Substitutions in a minibinder against a sulfotransferase family protein

The target is a sulfotransferase family protein from Pseudomonadota.

Target sequence: MRAFTSLAGHILGSHPQINGYYEMHLSYENASALGRQLDMYRASDALKPDSRYLFDKLLHNDFVLQPARLGLADSKILIALAEPERTIQSMVHLFAQKPDPDLYASPVEAARYYVERVQALAGFSQAAPQRYFYFDAGLWQRAPAQLLSRLADWLELDSPLSERYETFSHTGKAGKGDSSPRIHGGRIDTGRVDYSHINIPGDALRAAQAAYRICRTRLIADATDSITL

Starting binder sequence: SIAEFYRENGGLRPVYAGSAGFPFPPRPFPGLKDLSDEKKEEYIKAQQEFEEKYAEMAEENEEDYFLLFLDFQDELEKKLN

Computed backbone of the complex, before any changes:
Amino acid sequence: MRAFTSLAGHILGSHPQINGYYEMHLSYENASALGRQLDMYRASDALKPDSRYLFDKLLHNDFVLQPARLGLADSKILIALAEPERTIQSMVHLFAQKPDPDLYASPVEAARYYVERVQALAGFSQAAPQRYFYFDAGLWQRAPAQLLSRLADWLELDSPLSERYETFSHTGKAGKGDSSPRIHGGRIDTGRVDYSHINIPGDALRAAQAAYRICRTRLIADATDSITL
Amino acid sequence: SIAEFYRENGGLRPVYAGSAGFPFPPRPFPGLKDLSDEKKEEYIKAQQEFEEKYAEMAEENEEDYFLLFLDFQDELEKKLN
Repeated sequence: MRAFTSLAGHILGSHPQINGYYEMHLSYENASALGRQLDMYRASDALKPDSRYLFDKLLHNDFVLQPARLGLADSKILIALAEPERTIQSMVHLFAQKPDPDLYASPVEAARYYVERVQALAGFSQAAPQRYFYFDAGLWQRAPAQLLSRLADWLELDSPLSERYETFSHTGKAGKGDSSPRIHGGRIDTGRVDYSHINIPGDALRAAQAAYRICRTRLIADATDSITL
Repeated sequence: SIAEFYRENGGLRPVYAGSAGFPFPPRPFPGLKDLSDEKKEEYIKAQQEFEEKYAEMAEENEEDYFLLFLDFQDELEKKLN
């Protein structure tokens, strides 16, 4: 399972207490951003009855969360890191396939961004100590049931999170069954592409690995709770 | 205040998820963060429609889905910029 967070968003957003499953592309730098988050959600969707949470993913450094400026005592924060080598190779592979290749088709540039990204997330150890849950992103693949149990506890949900999720539809058919059709049942679980042909220069890889280890250690040390491989 | 906002909205609380779990997208497109709120709403609505339309593909062939998503973002960037 990849750390794209599409699957994670769908799993979380399938829960009756959680609204949203998609990235809103907002930064949370002041209190007005909270109103914008709610207004943008309501423009497209209805809040679930008696729900507790409004979800957003912040997947890029262009979208920031400023805990010190917001007083995040009433919010839940989840932080996940994936290991660098495969993450960087995945970026290079996918962006090299564009007709006009992006900067991230370069292994050196992708590795540089990985370092910048994990360092930005590690800032939460100082900005919001004891205010976030940390987990290793590899747990989505290695121990999904255990991860979901810990997330449900952290989010104080009244019912479990499920590894199965709804395909979201605006038709909103009432009372329909909860199981999605199984399409190539094991394909998602076994869909790891071999990226070993993508070479990351040794210096760039070592820098990303060092950044990962340092940032992961800091994030775990200051998390409210964590689950790791 | 955050506390006043959530009290006025039925106690609804945010959940924010941040990850360094690329492969992508590391950046949706260069100008997205600077769009007006009105254009960001247009982007979000278009993205929801895309994700609903291609939800089955996202489950069956995640790589093809993400390549199609990148093309969608490029076209939407042209429209909104």

All structures and outcomes here are computed rather than measured, so real binding may differ.

The binder variant Y6→W + S19→G scores level with the starting sequence, which remains the parent. In the first helix, tryptophan keeps tyrosine's contact with target L34 and also reaches L38 and L54. In the strand, glycine gives up packing against target A80 but retains the backbone hydrogen bond to R117.

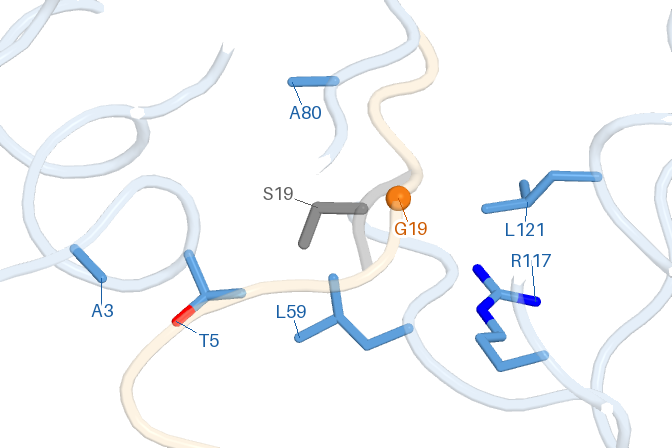
S19→G near target A80 and R117, with the old side chain gray, the new orange and target residues blue. Each close-up shows one of several predicted models, with close polar atoms joined by dashes; the text counts only contacts that most of the models share.

Y16→N is predicted to impair binding. This strand tyrosine lies against target Y28, D56, L58 and L65 and hydrogen-bonds to Q37. The variant cannot be placed reliably, but asparagine is probably too small and polar to replace the ring.

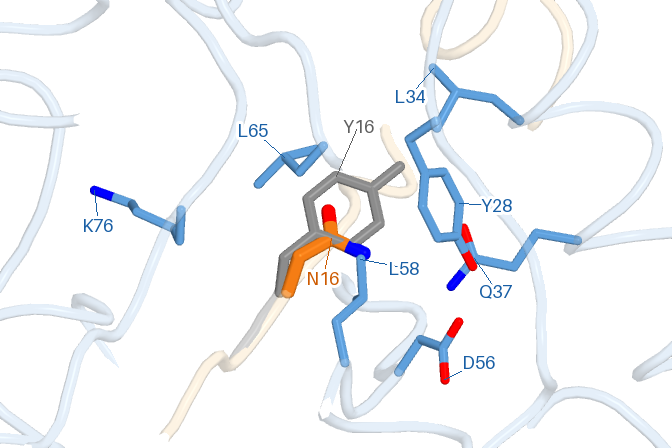
Y16→N among target Y28, Q37, L58 and L65.

G11→R leaves predicted binding essentially unchanged. With either residue, this loop position only grazes target R52.

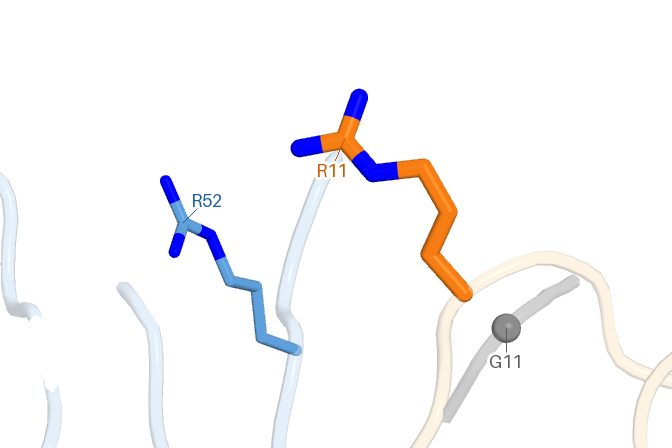
G11→R beside target R52.

P23→K gives a poorer predicted binder. The loop proline rests against target R2. Lysine might loosen the loop or repel that arginine, though its position is uncertain.

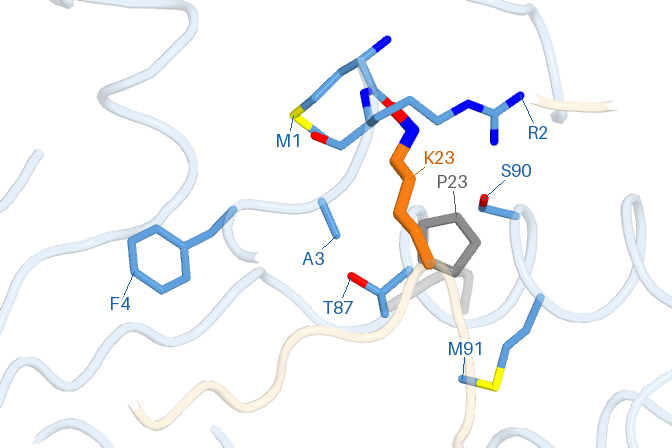
P23→K near target M1, R2 and A3.

D74→W is expected to hurt. The aspartate, in the third helix, forms a salt bridge with target K98. The variant's binding geometry is unresolved, but a neutral tryptophan cannot supply that charge pair.

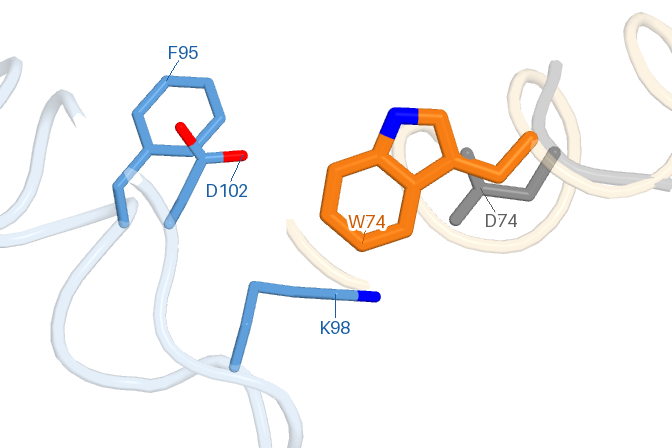
D74→W near target F95 and K98.

A17→F is a predicted gain and becomes the parent sequence. The strand alanine touches target F55, whereas phenylalanine also reaches A8, K57, L78, A80 and F135, keeping the backbone hydrogen bonds to D56 and L58. The ring appears to fill a largely hydrophobic space that a methyl group leaves empty.

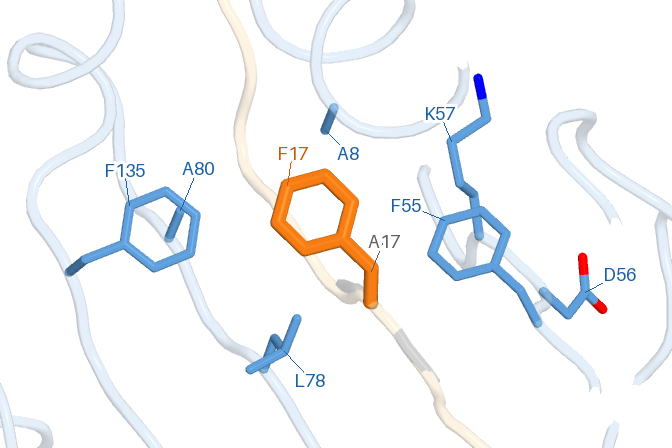
A17→F among target A8, F55, L78 and F135.

R27→K scores far below the parent. The loop arginine lies against target H60 and Y113, forms a salt bridge with D62 and hydrogen-bonds to Y104. No dependable placement emerges for the lysine variant. Positive charge alone seems insufficient, perhaps because arginine's flat tip suits the surrounding rings better.

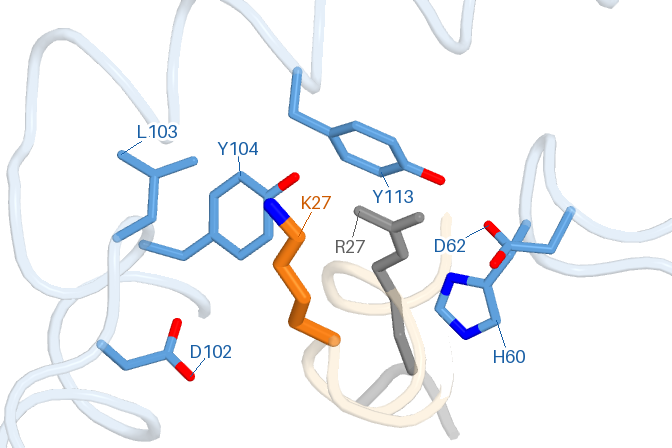
R27→K laid onto the parent's pose, near target H60, D62, Y104 and Y113.

R13→N + V15→W is a large predicted loss. Both strand residues pair with the target's backbone. Binder R13 also forms a salt bridge with target E156, while binder V15 fits among target Y53, F55, K76 and L155. Tryptophan may crowd this site, but the variant's structure is uncertain and neither substitution is tested alone.

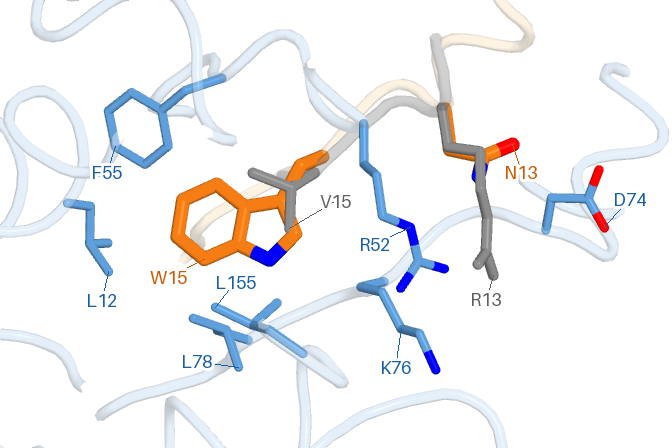
R13→N + V15→W near target R52, F55, K76 and L155.

E41→I is predicted to improve binding and joins F17 in the parent sequence. In the second helix, glutamate only brushes target M40, while isoleucine settles against both M40 and A43. A nonpolar side chain is plausibly the better partner for this hydrophobic patch of target helix.

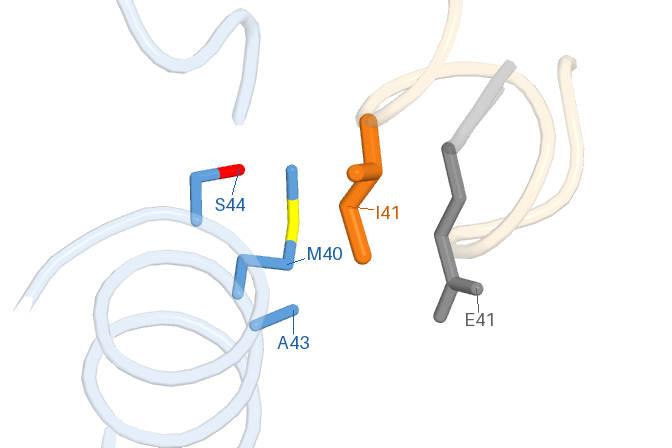
E41→I near target M40 and A43, with the old binder laid onto the new pose.

Y16→W + L32→N makes a much poorer predicted binder. Tryptophan preserves the strand pairing and gains target L34 and L72, but loses D56, L58 and the hydrogen bond to Q37. In the loop, leucine covers target H25 and F63, whereas asparagine finds no lasting partner. Either change could account for the drop.

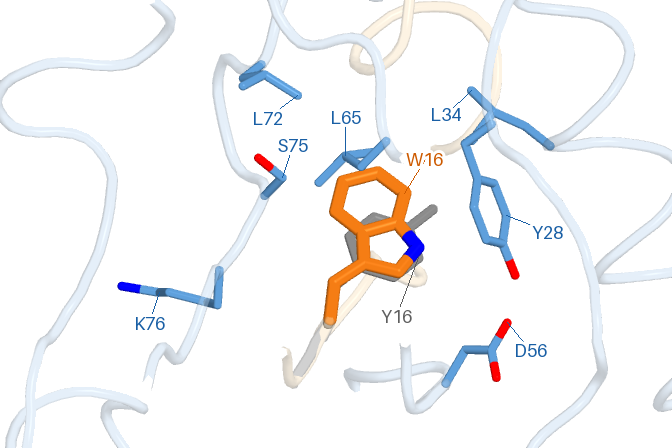
Y16→W among target Y28, L34, L65 and L72.

G18→Y scores about the same as the parent and is not kept. Tyrosine maintains the strand's backbone bonds to target L78 and A80 and adds contacts with L58, L65, I79, L121 and F124. Meanwhile binder Y6 loses its packing against target L34 and its hydrogen bond to Q37, which may offset the gain.

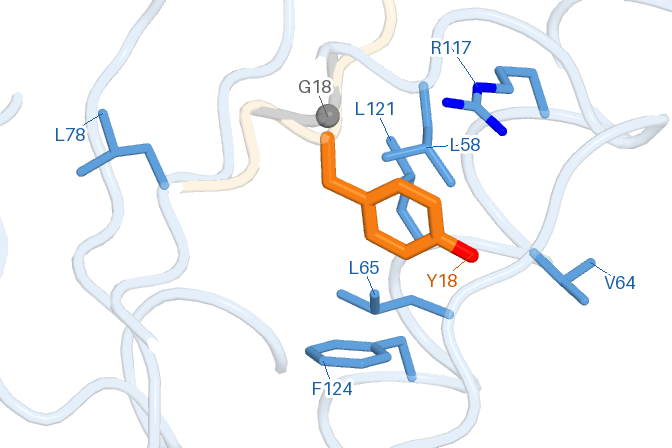
G18→Y among target L58, L65, L121 and F124.

R13→E is predicted to be neutral, so the parent stands. Arginine pairs with target E156 but sits near the like charge of K76, and glutamate forms a salt bridge with target R52 instead. The backbone bonds to target R52 and L54 persist, suggesting that either charge can find a partner here.

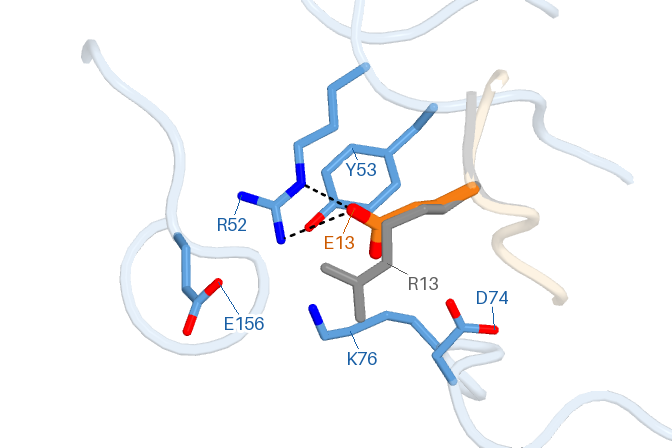
R13→E near target R52, K76 and E156.

Y6→Q + V15→F makes little predicted difference and is not carried forward. Glutamine leaves target L34 and Q37 to hydrogen-bond with D74. Phenylalanine keeps valine's contacts and extends to target I18, K76, L78 and W154. An aromatic ring thus seems to fit at binder position 15, although opposing effects could be cancelling.

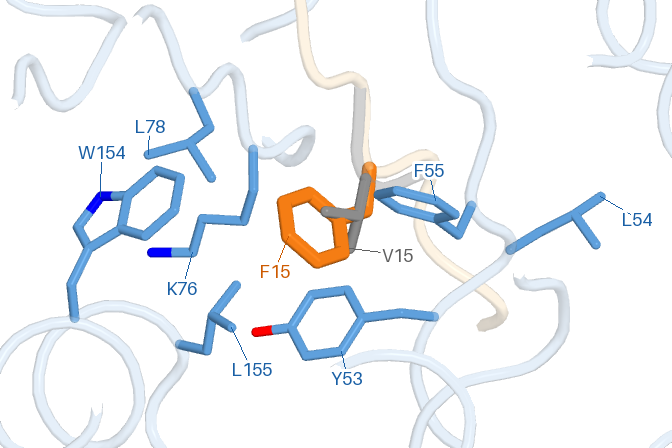
V15→F among target F55, L78, W154 and L155.

R27→P + Q48→K scores far above the parent, and both substitutions are kept. Proline gives up the salt bridge to target D62 but nestles among H60, F95, Y104 and Y113, where its rigid ring may suit the aromatic surface and steady the loop. In the second helix, lysine stays against target Y22 and trades glutamine's hydrogen bonds to Y21 and H170 for one to the S44 backbone and a salt bridge with D45. The gain cannot be assigned to either substitution alone.

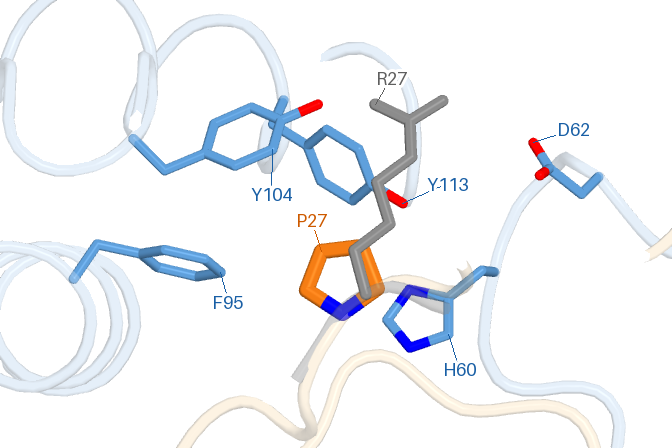
R27→P among target H60, F95, Y104 and Y113.

F17→W is expected to hurt substantially. Tryptophan keeps the backbone pairing and most of phenylalanine's neighbours, gaining target W140 while losing T5 and L59. These modest shifts do not explain so large a drop, though the bigger ring may overfill the pocket.

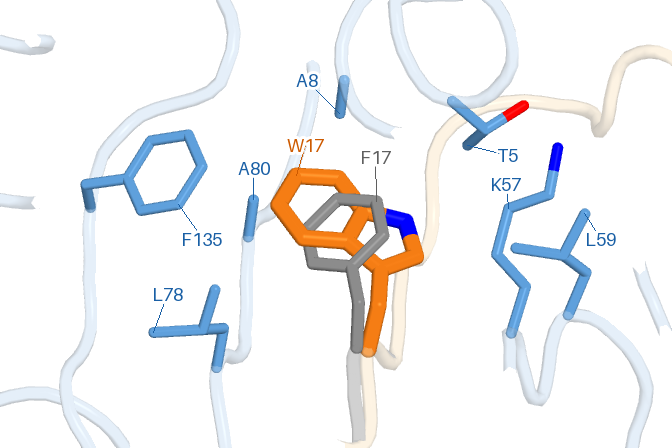
F17→W among target A8, K57, L78 and F135.

The best design carries A17→F + R27→P + E41→I + Q48→K and is a far better predicted binder than the start.

Final binder sequence: SIAEFYRENGGLRPVYFGSAGFPFPPPPFPGLKDLSDEKKIEYIKAQKEFEEKYAEMAEENEEDYFLLFLDFQDELEKKLN

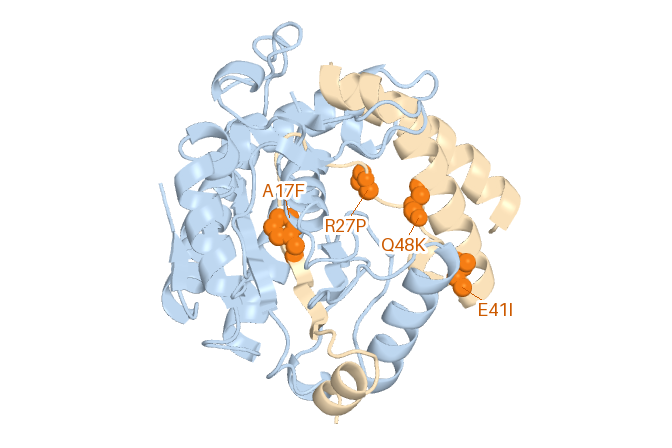
The final complex, with the target pale blue, the binder pale orange and the substituted side chains as orange spheres.

The predictions favor a binder whose strand, residues 13 to 20, pairs with target backbone on both sides and carries side chains of the right size. Phenylalanine does better than alanine or tryptophan at 17, and tyrosine at 16 combines packing with a hydrogen bond to target Q37. Position 13 accepts either charge, and extra bulk at 18 brings no clear benefit.

Beyond the strand, they favor proline at binder position 23, nonpolar isoleucine at 41 facing target M40, and aspartate over tryptophan at 74. Proline at 27, against the target's aromatic cluster, is favored together with lysine at 48, opposite target D45. They argue against asparagine at 16 and lysine at 23 or 27, and against the combinations R13→N + V15→W and Y16→W + L32→N.